Reshaping a nanobody against a Pseudomonadota kinase

The starting design is a 112-residue nanobody that sits against a kinase from Pseudomonadota, making contact through all three CDR loops and part of its framework. The structures and binding outcomes here are all predictions, with no measured affinities behind them.

Target sequence: MQAHINPDHYLQTPQGIVWTEARGRQARARAYTDLEYALREAGEGGVLYLVCGIQGGGKTSWIRDNRSRLEDDAIFLDAALPRRRHRQRALDLAMAHRIPAVAVWIDVSLETALQRNQARPEGERVPVEAIRRVFAQLEPPMQVEGFARVDIVSAAVRLPDVESDRGVSGCQPPA

Starting nanobody: EVQLVESGGGLVQAGGSLRLSCVASGIDVELAQLAWYRQPPGNERDWVATIYNRKTFYADSVKGRFTVSRDNAKNTLYLQMNSLEPEDTATYYCWDYINKIWGQGTLVTVSS

Co-folded model of the target and the binder:
């Protein structure tokens, strides 16, 4: 039974997403509570996929497009996690439950991220300066952090009759 | 206290096969997260394969040709390498993610 954990899920209200610093902290705390529960429920058959990268990069689309090919007990943590230190808590939890962790790094150029953000509905756009600051902070994951595998997902050149990586479309839910 | 000792390297012709061993002491291979890396001459170490909790993971360049496995009774990790190519020439290392320990390596040379 697969799990999809995204902190933004806990920012929803009947009137839409409402962000405050306090709500952000609570959303992250709840996401890690759910992660620990999912790790316990998955047991020995589980694999944790940390799907990470810049906002608007296509993390949720990657999960949608790939989950049918992955383990029945796969756990997806869908969050930016731009720096090594941001990933460590999830890795420590996976290790405590003896579940392998795989990094899925959604690697898009700054130009592509900015273009996709500009194509978003007005209420969903992130300020350009914020995207630039996050991009400057990106630390691509490395095997030595404790990942069993690191998958780099790049924007593909679109070719006729080739299924492309659509993981960076503007239709993706907030991260 | 933790030691990893690789063996089984050597000279082999392209298209051939070779099995590497990594004998562990101070850890239990069944419970460990272990990987094979390789370092081609003049290059950095590249990840090859990982085994953890009965799951195995492979670099794209070796998928379908290499198989990682373990023998818990002998406390040994193996790398079975088939359809070897000159590009597989490297020093192969065993790595323990938990204890952050490398073995000393075993050299594989694939001649054309």

Numbering runs sequentially along each chain, without an antibody scheme. In the nanobody's CDR2, Y52 lies against target R98, I99 and P100, while F57 covers target P100, V102, A148 and R149. Binder K55 reaches toward target G45 and V47, and framework W47 rests on target Q143 and R149. Binder I98, in CDR3, meets target M95.

Hydrogen bonds to the target's backbone run from binder Q33 to G146, T50 to A148, N53 to R98 and Y97 to F147. Each round changes the reference, meaning the best design so far, and is compared with it.

Round 1. What happens with L to I at position 31 in CDR1, together with Y to E at position 58 in CDR2?

Result: Computed binding goes down sharply. In the reference, binder L31 leans on target R98 and hydrogen-bonds to it through its own backbone, while Y58 only grazes target R149. The variant cannot be placed reliably, so its contacts are unknown, and either substitution could be responsible.

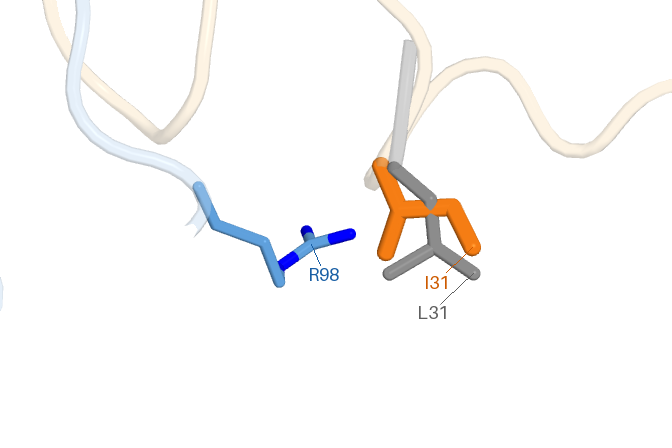
L to I at binder position 31 beside target R98, with the old side chain in gray, the new one in orange and target residues in blue. The close-ups each come from a single predicted structure, whose polar contacts are dashed; the discussion ignores those that don't recur across predictions.

Round 2. How about N to Q at position 53 and Y to D at position 58, both in CDR2?

Result: Predicted affinity is about the same, and the reference stays. The longer Q53 rests against target R98 but gives up asparagine's hydrogen bond to that residue's backbone. D58 makes no lasting contact where tyrosine made very little. One interaction at position 53 may simply be replacing another.

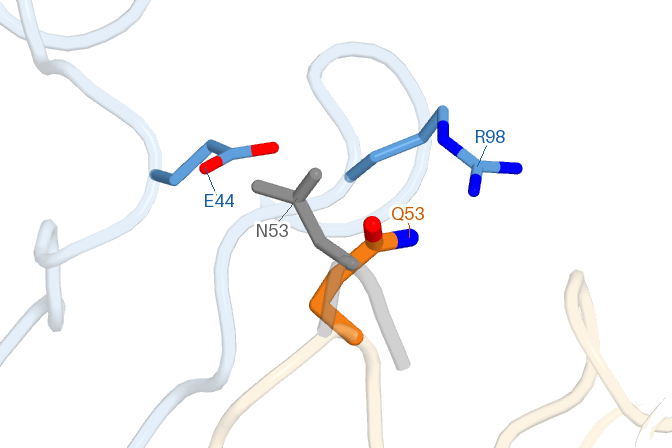
N to Q at binder position 53, with target E44 and R98.

Round 3. What does T to I at position 50 in CDR2 do?

Result: The variant ranks far lower. Binder T50 both touches target A148 and hydrogen-bonds to its backbone. Isoleucine keeps the branched shape but is larger and has no hydroxyl, and no dependable binding arrangement emerges. The likely cost is a backbone group left without its partner, perhaps with some crowding.

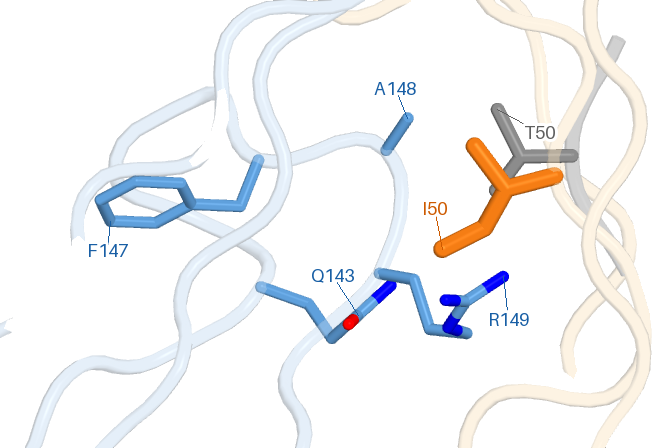
T to I at binder position 50, laid onto the earlier design's pose, with target Q143, F147, A148 and R149.

Round 4. What comes of L to D at position 31?

Result: This substitution is predicted to weaken binding. An acid beside target R98 might be expected to form a salt bridge, but the variant's position on the kinase becomes uncertain. Leucine may suit the nonpolar stretch of the arginine side chain better than a short, charged group does.

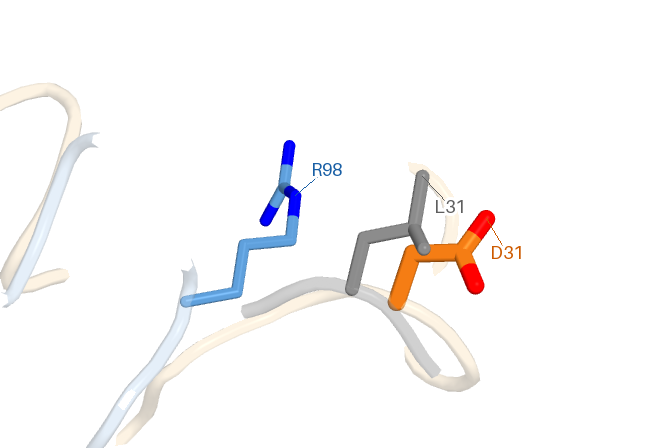
L to D at binder position 31, next to target R98.

Round 5. How does the design fare with Y to E at position 52 in CDR2 and Y to L at position 97 in CDR3?

Result: Predicted affinity falls steeply. Binder Y52 had spread its ring over target R98, I99 and P100, and Y97 had touched target G146 and hydrogen-bonded to the backbone of F147. The variant has no trustworthy placement. Glutamate looks poorly matched to a largely nonpolar patch, though the two substitutions cannot be separated.

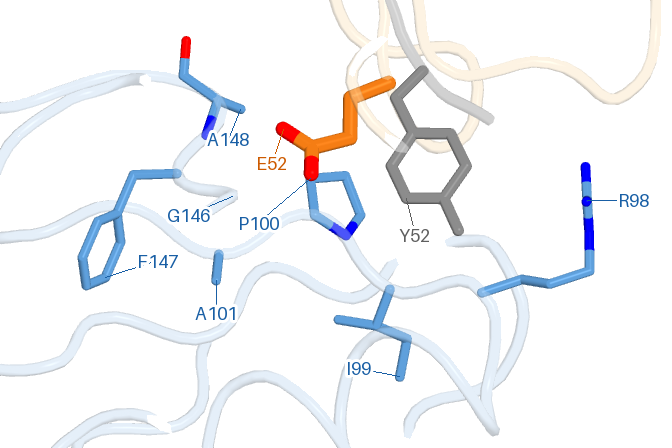
Y to E at binder position 52, laid onto the earlier design's pose, with target R98 to A101 and G146 to A148.

Round 6. What follows from L to Y at position 31, Y to F at position 58 and K to R at position 100 in CDR3?

Result: The design ranks lower, and how it would sit is unclear. Of the three original binder residues, only L31 has a firm contact, with target R98. That makes the bulky tyrosine a reasonable suspect, although nothing here isolates it.

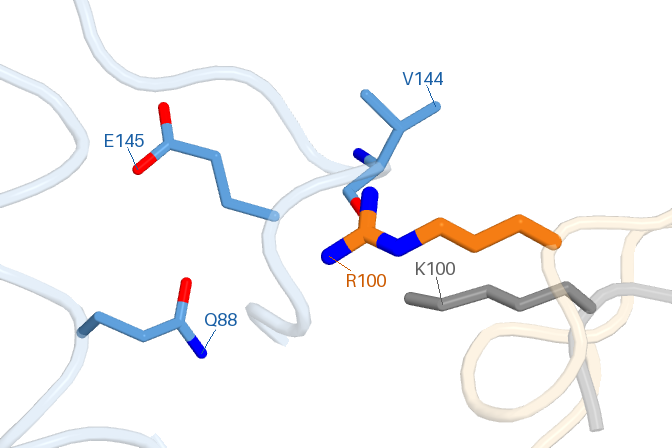
K to R at binder position 100, with target Q88, V144 and E145.

Round 7. What is the effect of N to K at position 53?

Result: Computed binding drops a long way. Binder N53 had hydrogen-bonded to the backbone of target R98, and the lysine variant finds no convincing fit. Glutamine gave up that bond in round 2 with little consequence, so a better explanation may be the positive charge placed beside the target's arginine.

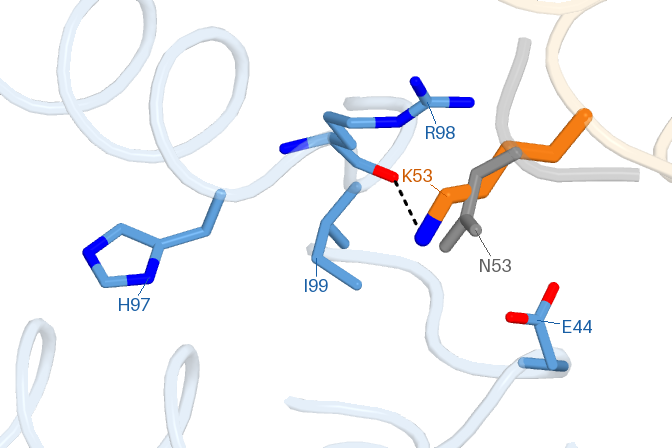
N to K at binder position 53, with target E44, H97, R98 and I99.

Round 8. What about T to I at position 50 combined with Y to F at position 52?

Result: Predicted affinity is much lower, and the complex cannot be modelled with confidence. Binder position 52 keeps a ring, but position 50 again lacks the hydroxyl that bonds to target A148. Since I50 alone produces a similar drop, this says little about F52.

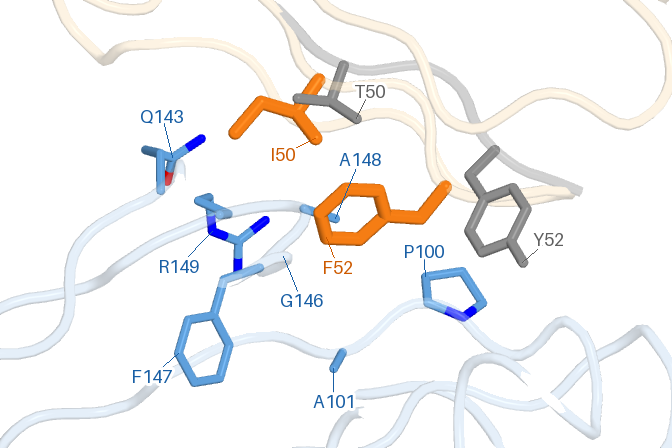
Y to F at binder position 52 and T to I at position 50, laid onto the earlier design's pose, with target P100, A101, Q143 and G146 to R149.

Round 9. What happens with R to K at position 54 in CDR2 and I to K at position 98 in CDR3?

Result: Computed binding goes up substantially, and this variant becomes the reference. Binder R54 had no steady partner, whereas K54 lies against target E44 and forms a salt bridge with it. Binder K98 only brushes target M95, which isoleucine had contacted more fully.

Elsewhere, binder Y37 now meets target Q143 and V144, Y52 hydrogen-bonds to the backbone of target M95, and K55 loses touch with target G45. The gain may reflect this wider resettling as much as the salt bridge, and neither lysine can take sole credit.

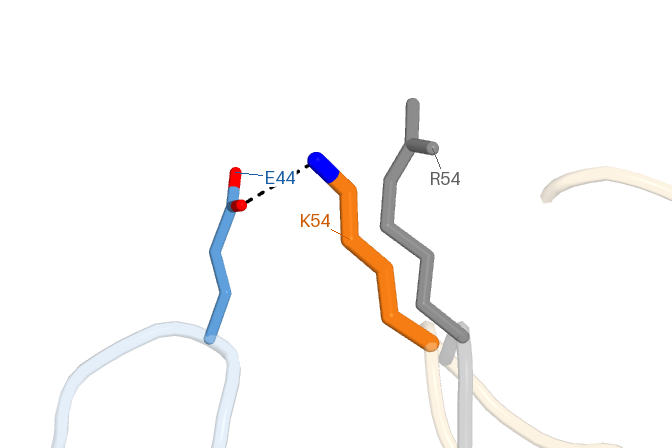
R to K at binder position 54, beside target E44.

Round 10. How do L to S at position 31 and F to I at position 57 in CDR2 play out?

Result: The pair is predicted to weaken binding greatly, and it leaves the placement unresolved. Binder L31 has only a faint contact with target R98 in this reference, while F57 spans target P100, V102, A148 and R149. Losing that broad ring seems the likelier cause.

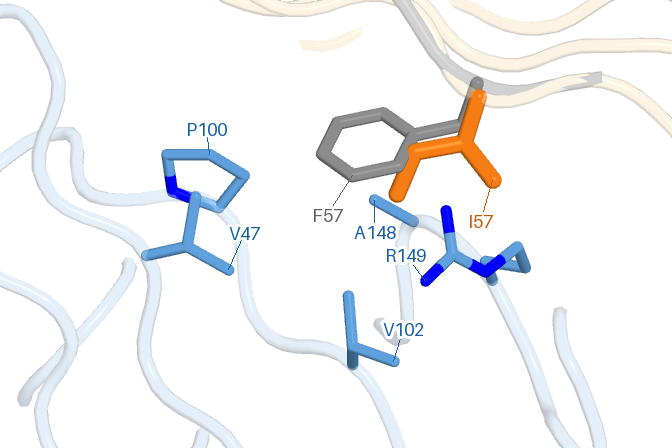
F to I at binder position 57, laid onto the earlier design's pose, with target V47, P100, V102, A148 and R149.

Round 11. What does Y to F at position 52 do by itself?

Result: Predicted affinity rises, and F52 is carried forward. The binder's ring still covers target M95, R98, I99 and P100, though the hydrogen bond to the M95 backbone disappears with the hydroxyl. Binder Q33 gains contact with target M95, while Y37 slips away from target Q143. Plausibly, burying the hydroxyl in this nonpolar patch costs more than its hydrogen bond repays.

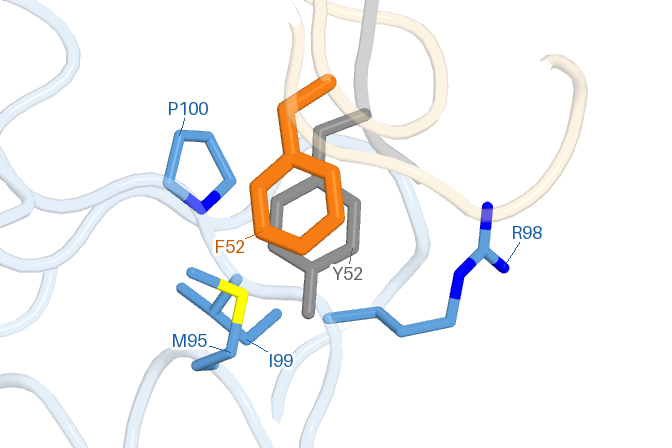
Y to F at binder position 52, with target M95, R98, I99 and P100.

Round 12. What comes of N to S at position 53, K to R at position 55 in CDR2 and Y to A at position 97?

Result: The variant ranks higher and takes over as the reference. Binder S53 keeps the hydrogen bond to the backbone of target R98, nestles against that residue and also bonds to the backbone of target E44. Binder K55 had been touching target V47 and P100 and forming a salt bridge with E71. Arginine, with its broader charged tip, keeps these and adds a salt bridge to target D73 and a hydrogen bond to the G45 backbone.

Binder A97 gives up tyrosine's hold on target G146 and F147 and only skims M95 and G146, while binder K98 settles against target M95. The CDR2 gains may outweigh the lost ring, but the individual contributions are unknown.

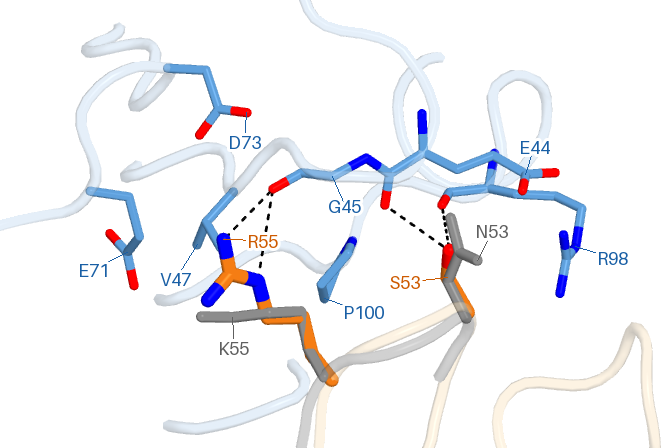
K to R at binder position 55 and N to S at position 53, with target E44, G45, V47, E71, D73, R98 and P100.

Round 13. How about E to K at position 30 in CDR1 with S to N at position 53?

Result: Computed binding is essentially unchanged, so the reference stands. Binder position 30 hydrogen-bonds to target R98 through its own backbone, which works with either side chain. N53 keeps the bond to the target's R98 backbone but loses the one to E44. Binder K54 regains a salt bridge with target E44 and R55 leaves target V47, so gains and losses may cancel.

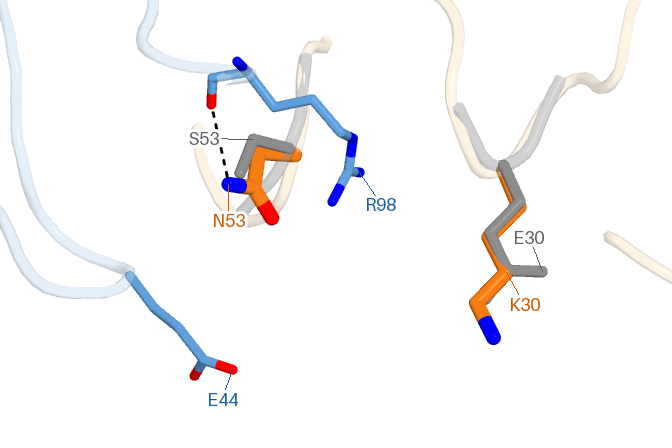
S to N at binder position 53 and E to K at position 30, with target E44 and R98.

Round 14. What is the effect of S to Y at position 53 and K to H at position 100?

Result: Predicted affinity is lower. Binder Y53 lies against target R98 but loses serine's hydrogen bonds to the E44 and R98 backbones. At binder position 100, a hydrogen bond moves from the backbone of target E145 to that of V144. Binder K54 pairs with target E44, but E30 lets go of target R98 and R55 of target V47. The ring may be too bulky here, though histidine could contribute.

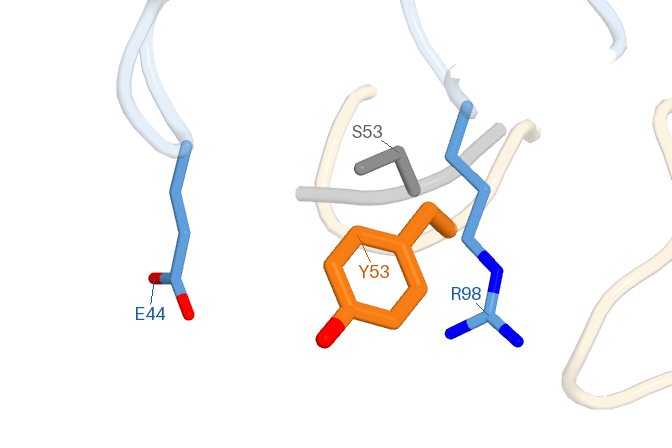
S to Y at binder position 53, with target E44 and R98.

Round 15. What happens with F to Y at position 52 and K to R at position 54?

Result: Computed binding goes down. Binder Y52 recovers its hydrogen bond to the backbone of target M95 but no longer sits snugly against that residue, and R54 loses lysine's light touch on target E44. Binder E30, Q33 and S53 also shed contacts. This agrees with round 11, although both reversions may play a part.

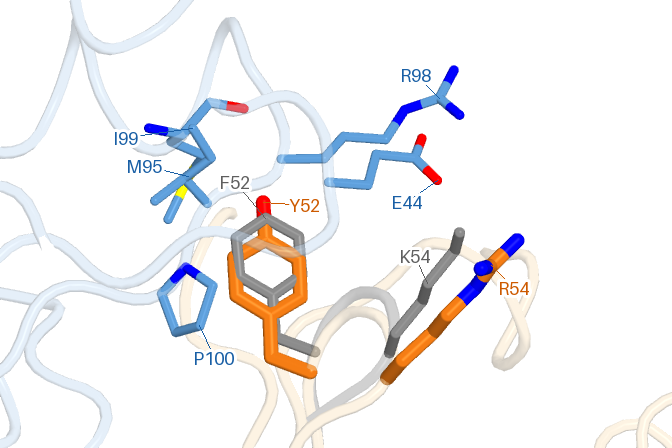
F to Y at binder position 52 and K to R at position 54, with target E44, M95, R98, I99 and P100.

Round 16. What does F to L at position 57 do?

Result: The design ranks far lower. Binder L57 reaches only target A148, leaving behind phenylalanine's contacts with P100, V102 and R149. Binder Q33 picks up target A148, and K98 loses target M95. Being hydrophobic is apparently not enough here, and the site seems to need the breadth of a ring.

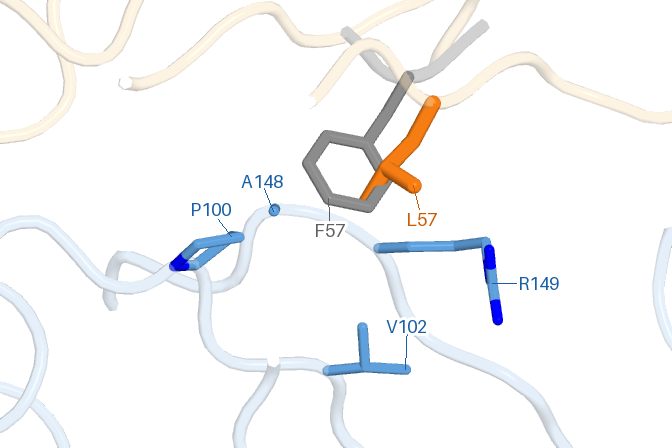
F to L at binder position 57, with target P100, V102, A148 and R149.

Round 17. How does the design fare with L to G at position 31, F to S at position 52 and F to Q at position 57?

Result: Predicted affinity falls heavily, and no reliable complex emerges. The substitutions remove the binder's leucine from beside target R98 and both rings from around target P100. Glycine, serine and glutamine probably cannot replace that much nonpolar surface.

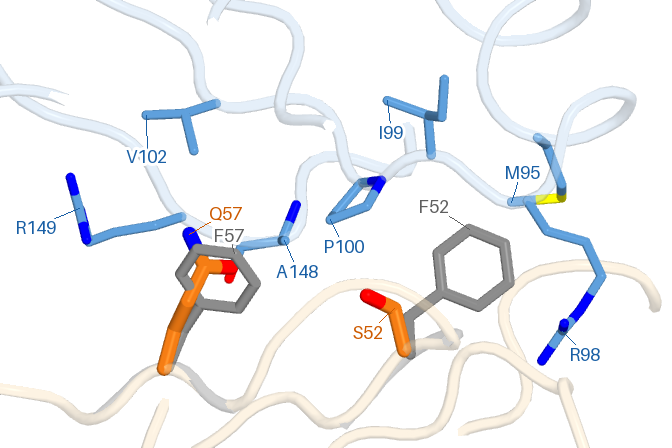
F to Q at binder position 57 and F to S at position 52, laid onto the earlier design's pose, with target M95, R98, I99, P100, V102, A148 and R149.

The best design overall is the one from round 12. It carries F52, S53, K54, R55, A97 and K98, has a confidently modelled interface, and is predicted to bind far more strongly than the start.

Final nanobody: EVQLVESGGGLVQAGGSLRLSCVASGIDVELAQLAWYRQPPGNERDWVATIFSKRTFYADSVKGRFTVSRDNAKNTLYLQMNSLEPEDTATYYCWDAKNKIWGQGTLVTVSS

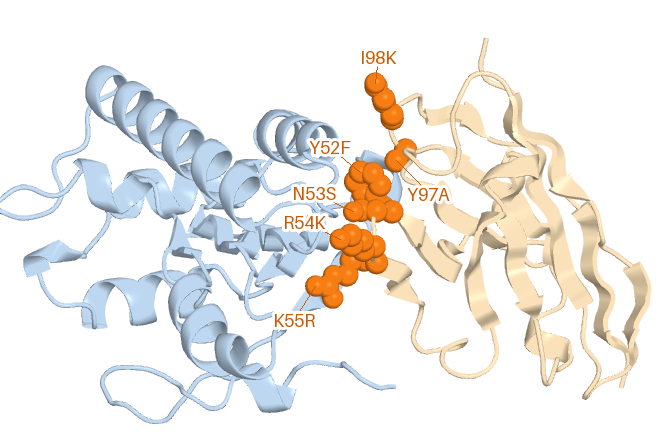
The whole final complex, with the target in pale blue, the binder in pale orange and the side chains that differ from the start as orange spheres.

For this target, the predictions favor an interface built around CDR2. Phenylalanines at binder positions 52 and 57 cover the surface around target P100, and threonine at 50 bonds to the backbone of target A148. Position 53 suits a modest, uncharged polar residue such as serine or asparagine. Arginine at 55 complements target E71 and D73, and lysine at 54 can reach target E44, though neither was tested alone.

Around that core, the favored design keeps binder L31 against target R98, Q33 and K98 against target M95, and the aromatic Y37, W47, W95 and W102 over the target's Q143 and V144. Position 97 can do without its ring in this setting. The predictions argue against isoleucine at 50, lysine at 53, aspartate at 31, and giving up the aromatic ring at 57 or, less directly, at 52.